Mutations in a minibinder against Helicobacter ribosomal RNA small subunit methyltransferase G

The starting design is a 74-residue, three-helix minibinder that lays its second and third helices against ribosomal RNA small subunit methyltransferase G from Helicobacter. All structures, and all judgments of whether binding improves, weakens or holds, are computed rather than measured.

Target sequence: MSTKLEDFTNLLLEWNCIHNLGGNLDKALIENYILDSIYPLDFIQPFSKCMDIGSGAGFPAIPLAIKNPDQEFFLVEPRKKRSAFLQYICTEIGLCNVVVCKKRIQDMDKAIRVDLITSRALMATKELIKLSGHFLEQDGYFLFYKGVKLEDEICCDIKKYPHNDQRIYFYERKEFCDF

Starting design: QTEREREIELLREIAIEVIEENAEEDGELDVNEDMIDSLVEEVMQVYDRDGEEASDFTYDEIRSLIEFIFFLLF

In silico complex, binder last:
Amino acid sequence: MSTKLEDFTNLLLEWNCIHNLGGNLDKALIENYILDSIYPLDFIQPFSKCMDIGSGAGFPAIPLAIKNPDQEFFLVEPRKKRSAFLQYICTEIGLCNVVVCKKRIQDMDKAIRVDLITSRALMATKELIKLSGHFLEQDGYFLFYKGVKLEDEICCDIKKYPHNDQRIYFYERKEFCDF
Amino acid sequence: QTEREREIELLREIAIEVIEENAEEDGELDVNEDMIDSLVEEVMQVYDRDGEEASDFTYDEIRSLIEFIFFLLF
Repeated sequence: MSTKLEDFTNLLLEWNCIHNLGGNLDKALIENYILDSIYPLDFIQPFSKCMDIGSGAGFPAIPLAIKNPDQEFFLVEPRKKRSAFLQYICTEIGLCNVVVCKKRIQDMDKAIRVDLITSRALMATKELIKLSGHFLEQDGYFLFYKGVKLEDEICCDIKKYPHNDQRIYFYERKEFCDF
Repeated sequence: QTEREREIELLREIAIEVIEENAEEDGELDVNEDMIDSLVEEVMQVYDRDGEEASDFTYDEIRSLIEFIFFLLF
């Protein structure tokens, strides 16, 4: 694990310093979320700019930004405490390719264009596409970190997407998303 | 009601409290059953992995874990 990924892990652990179950247990959980975040780098197309919707505690966007220092990331997170934490993380790690946007996706600057949109948010896939699609370049991709319930959301065979027992990586070009 | 079912009910109860408190603090959080289910499932996996049960811990310890997992997931 890279030095900046270790720094991210440690900052998350410090956040939860009051009632830890044990450093190794908490660390293993964070490491699994990091591995889940970066796994799609094995199969996705190159990108220049990414918009991450509902960035929360930084998954998947912070691990992705650490692994892709030459690519730009917009982290869309409307919650004050979460966006402040994300900005703090970026400052402490020295992560210069991230812009934290304290906004709802609906309130983002309509002139922004990206070639990758990511999310691990619990919002339905069709709603994510509807709210974010106009930010995505015509040849750009959605990458959504979904659970097994994706089968209930869409009519096509979800097994075509990369997956494991707990995760389905919804990965589609904009032009094929006819919702 | 089995021991497992009782454990799940306890975790759901605490998870709902954590979620509702965070929703009150932050009006941008949309609470739904999937959020509760995901949180309880993750906590159960943590305990199961270590061969532990919620009954092995105090309320404060359980709540602290649930709060941490909530922070990481959402």

Helix 3 presents F68, F71 and L72 to a largely hydrophobic target surface including L12, W15, I30, Y33 and F59. Elsewhere, binder D26 forms a salt bridge with target R79, and binder D34 and D37 with target K149. This design is the baseline until one predicted to bind better replaces it.

The first design combines D34Y, E42M, F68K and F71M. Originally, D34 pairs with target K149, E42 hydrogen-bonds to target Y33, F68 contacts target N16, D26 and I30, and F71 contacts target L12, W15 and F85. Predicted affinity falls, and the mutations are dropped. The binder shifts, K68 lies against target H19 and L21, and M71 retains only a backbone hydrogen bond to target R82. Losing two aromatic rings is a plausible cause.

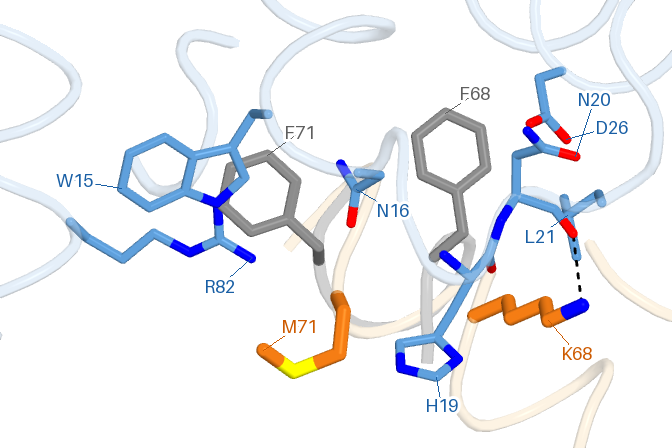
F68K and F71M, with old side chains gray, new ones orange, and target residues, including W15, H19, L21 and R82, blue. Each close-up shows one of several predicted models, with close polar atoms joined by dashes; a bond that most other predictions lack is treated as absent in the text.

F71V alone replaces the ring lying against target L12, W15 and F85. It is predicted to be deleterious, so F71 stays. Valine contacts only target N16 and is probably too short to fill the site.

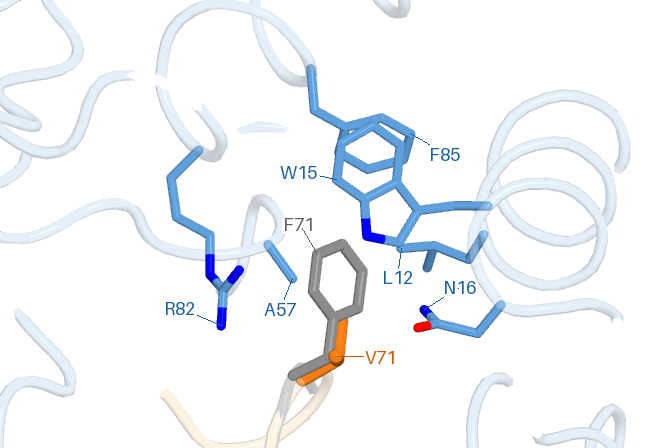
F71V beside target L12, W15, N16 and F85.

D34Y alone changes the helix 2 aspartate paired with target K149. Predicted affinity rises, and this design becomes the baseline. The tyrosine rests against target A121 through A124 and hydrogen-bonds to target K146 and E153. A ring that covers surface while its hydroxyl finds polar partners apparently outweighs the salt bridge. The accompanying mutations probably masked this benefit in the first design.

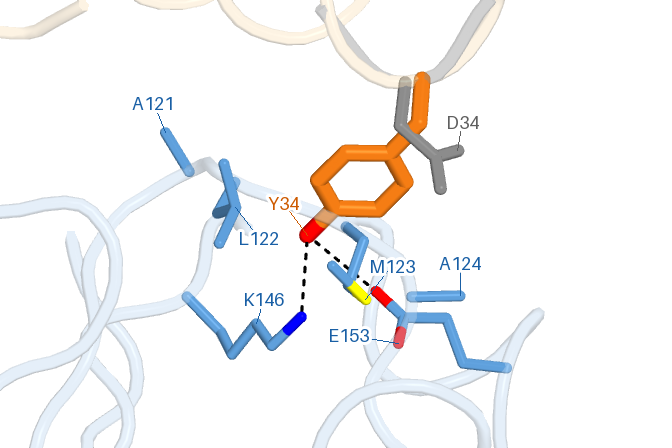
D34Y, with the old binder overlaid on the new pose, near target A121 through A124, K146 and E153.

The next design carries D37L, E42R, E67K and L73Y. D37 and E67 graze target K149 and L21 respectively, E42 bonds with target Y33 and R167, and L73 sits against target Y33, F59 and R120. Predicted affinity is far lower, and the baseline stands. This binder cannot be placed reliably, but R42 may repel target R167, and Y73 may crowd the leucine's site.

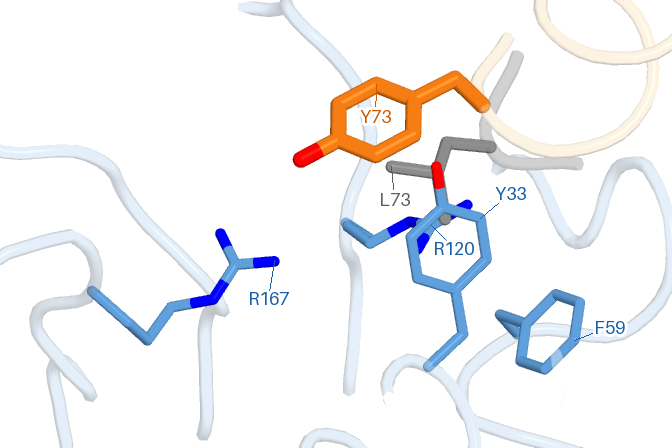
L73Y among target Y33, F59, R120 and R167.

E21K, D30E, E67S and I69V alter two residues without stable target contacts, plus E67 and I69, which lightly touch target L21 and target L29 and Y33 respectively. The set is predicted to be neutral and is not kept. The replacements remain just as peripheral, which probably explains the tolerance.

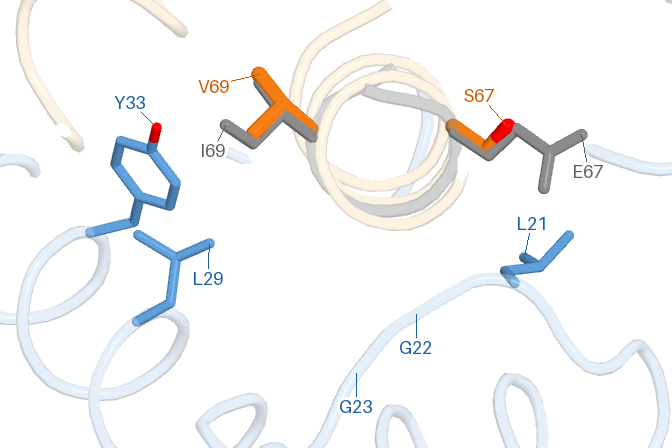
I69V and E67S near target L21, L29 and Y33.

Another design joins E28Y, S38M, R49L and F71I. Loop residue E28 contacts target P78 and R79 and pairs with target R104, S38 and R49 skim the interface, and F71 sits by target L12 and W15. This design is predicted to bind far worse and is discarded. Its placement is uncertain, though losing the salt bridge and the ring could both contribute.

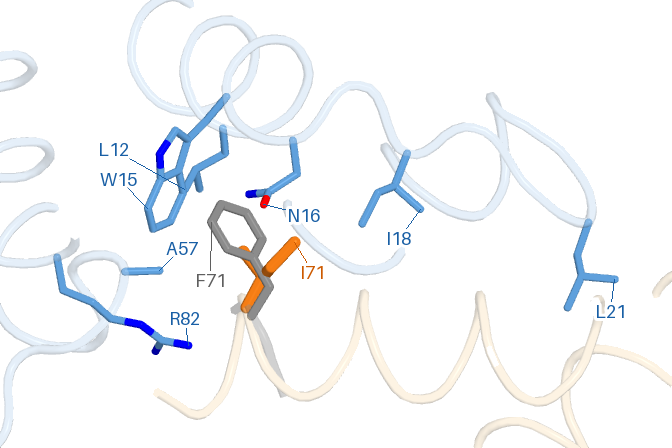
F71I near target L12, W15, L21 and R82.

L29N, E41K, E67V and F71Y come next. Binder L29 contacts target R79, E41 lies on target G147 and hydrogen-bonds to the target V148 backbone, E67 grazes target L21, and F71 occupies its hydrophobic site. Predicted affinity falls sharply, leaving the baseline unchanged. Y71 hydrogen-bonds to target W15, but the binder shifts, and N29 and K41 lose their predecessors' contacts. Those losses may matter more than the added hydroxyl, whose effect is not isolated.

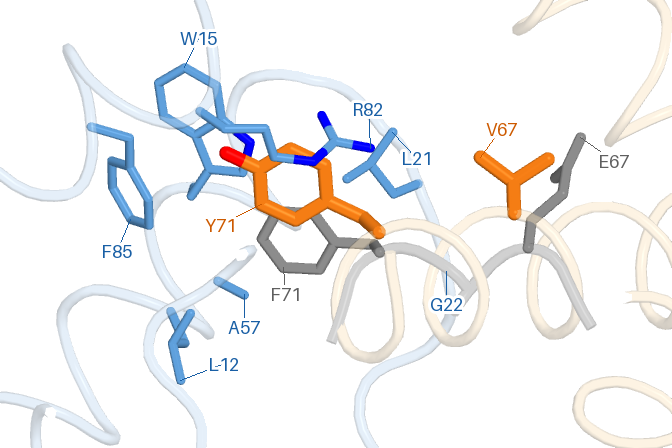
F71Y and E67V with target W15, L21, R82 and F85.

L72E changes the helix 3 leucine nestled among target L12, I30, Y33 and F59. It is predicted to be strongly deleterious and is rejected. The glutamate pairs with target R120 and hydrogen-bonds to the backbone of target A57 and G58, but gives up most of the leucine's contacts. The new bonds probably cannot repay the lost hydrophobic packing and the cost of stripping water from a charge.

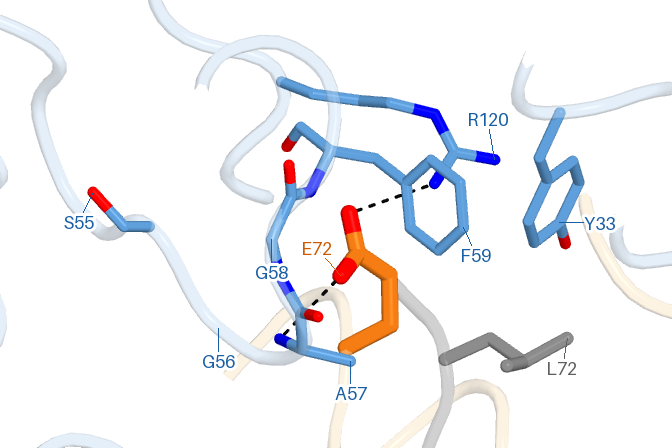
L72E among target Y33, A57, G58, F59 and R120.

D37W, E42P, R49K and F74Y are made together. D37 and R49 make glancing contacts, E42 engages target Y33 and R167, and the F74 backbone hydrogen-bonds to target R79. Predicted affinity is much lower, and none is retained. Y74 reaches target L122, but the other three make no lasting contact, the binder moves, and its Y34 loses target A121 and L122. Proline may distort helix 2, besides removing the glutamate's bonds.

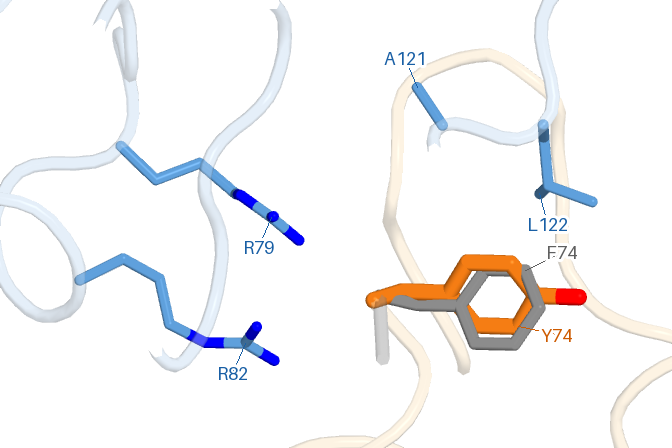
F74Y beside target R79, R82 and L122.

S64N changes a helix 3 serine that brushes target G23. Predicted affinity is essentially unchanged, and the baseline keeps S64. The asparagine meets target N20, a contact that seems to add little.

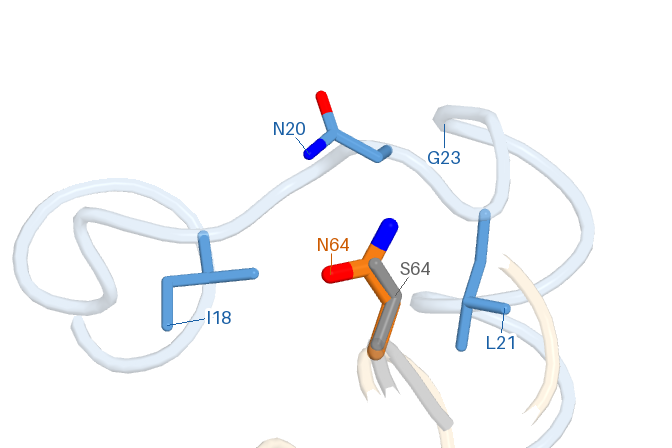
S64N near target N20, L21 and G23.

D26A, E28M, L29M and E41Q replace three loop residues touching target R79, with E28 also paired to target R104, and the glutamate beside target G147 and V148. The design is predicted to bind much worse and is set aside. A26 makes a backbone hydrogen bond to target R79, but both methionines disengage and Q41 makes only faint contact. Removing acidic groups that face basic target residues is a likely cause.

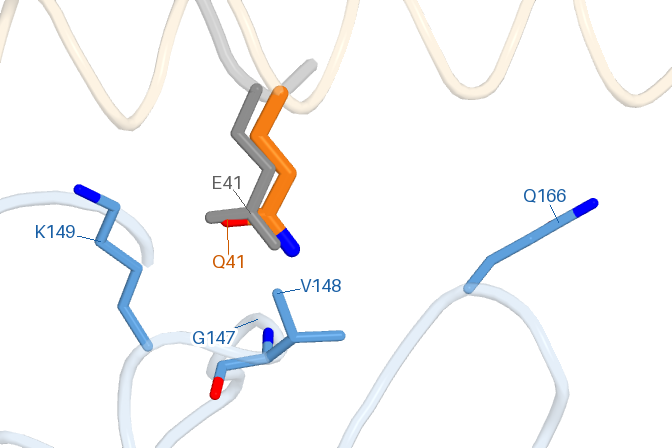
E41Q beside target G147, V148, K149 and Q166.

N22E alters a helix 1 residue with no persistent target contact. It is predicted to be neutral and is not adopted. The glutamate likewise finds no partner.

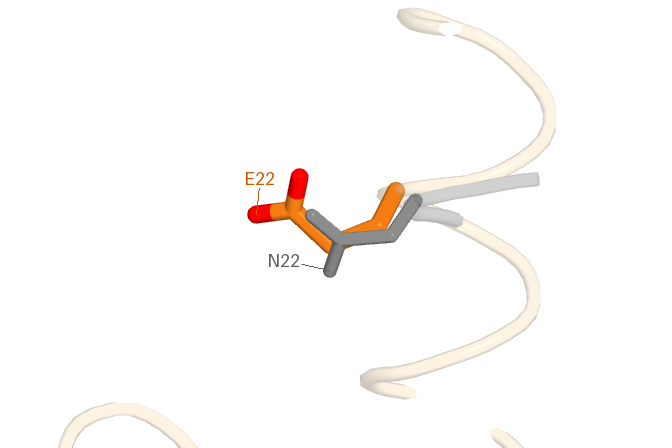
N22E, with no target residue close enough to draw.

The following design combines Y34F, S38D, R49I and L72W. Y34 hydrogen-bonds to target K146 and E153, S38 and R49 make only light contacts, and L72 sits among target L12, I30, Y33 and F59. Predicted affinity falls steeply, so the baseline holds. No dependable placement emerges, but phenylalanine lacks the tyrosine's bonding hydroxyl, and tryptophan may be too bulky for the leucine's site.

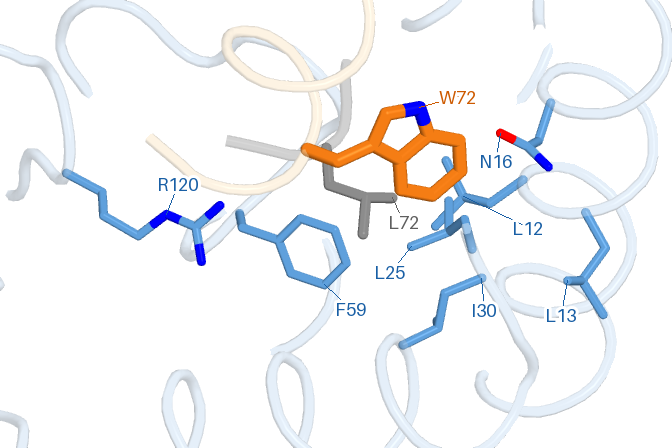
L72W among target L12, I30, F59 and R120.

N22E and S64N then appear together with M35L and M44L. Of the original residues, only S64 touches the target, lightly, at G23. Predicted affinity is higher, and all four enter the baseline. E22 now forms a salt bridge with target R79, and binder D26 gains a hydrogen bond to the target K80 backbone, although binder E42 loses its bond to target Y33. N64 stays marginal, and neither leucine engages the target. Since N22E and S64N are each predicted to be neutral alone, the leucines may help position the binder's acidic residues, but no single mutation can be credited.

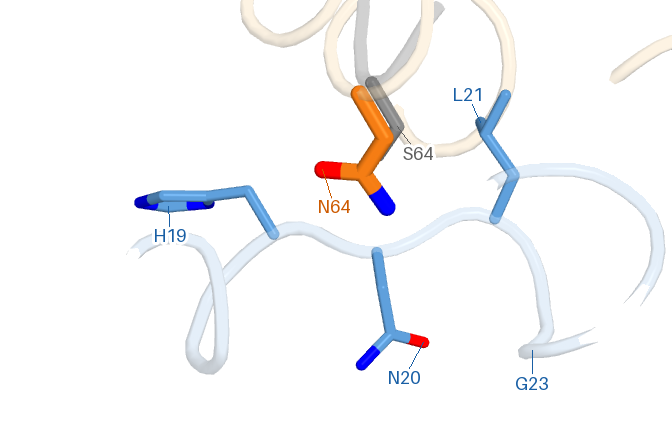
S64N near target H19, N20, L21 and G23.

I66V shortens a helix 3 residue that has no sustained contact with the target. It is predicted to be neutral, and the baseline keeps I66. The valine also stays clear of the target, which probably explains why the missing methyl group matters little.

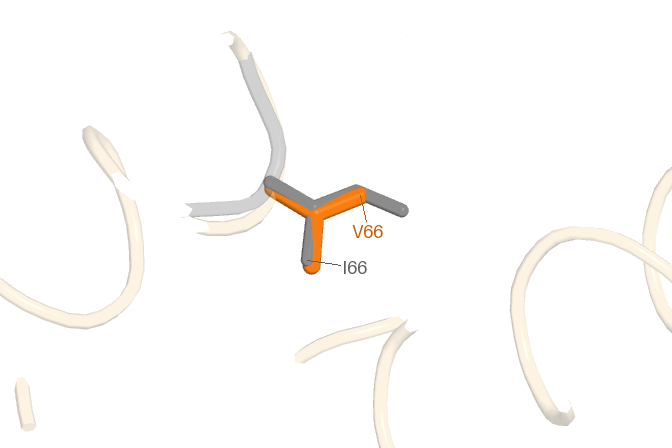
I66V, with no target residue near enough to show.

The best design overall carries N22E, D34Y, M35L, M44L and S64N. It is predicted to bind far better than the starting design, and its interface is modelled with confidence.

Final design: QTEREREIELLREIAIEVIEEEAEEDGELDVNEYLIDSLVEEVLQVYDRDGEEASDFTYDEIRNLIEFIFFLLF

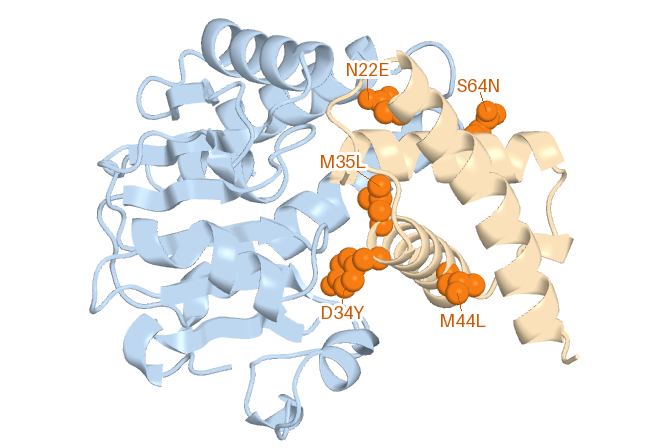
The final complex, with the target pale blue, the binder pale orange and the side chains that differ from the start as orange spheres.

The predictions favor a binder whose helix 3 covers the target's hydrophobic surface with phenylalanines at 68 and 71 and leucines at 72 and 73. On helix 2, they favor tyrosine at 34, with its ring against target A121 through A124 and its hydroxyl near target K146 and E153. Acidic side chains suit the surrounding basic residues: binder E22, D26, E28 and D30 face target R79 and R104, while binder D37 and E42 pair with target K149 and R167 respectively. The clearest changes to avoid are a small side chain at 71 and a negative charge at 72. Stripping the loop's acids, placing proline or arginine at 42, and enlarging 72 or 73 also look unfavorable, though each appears only alongside other mutations.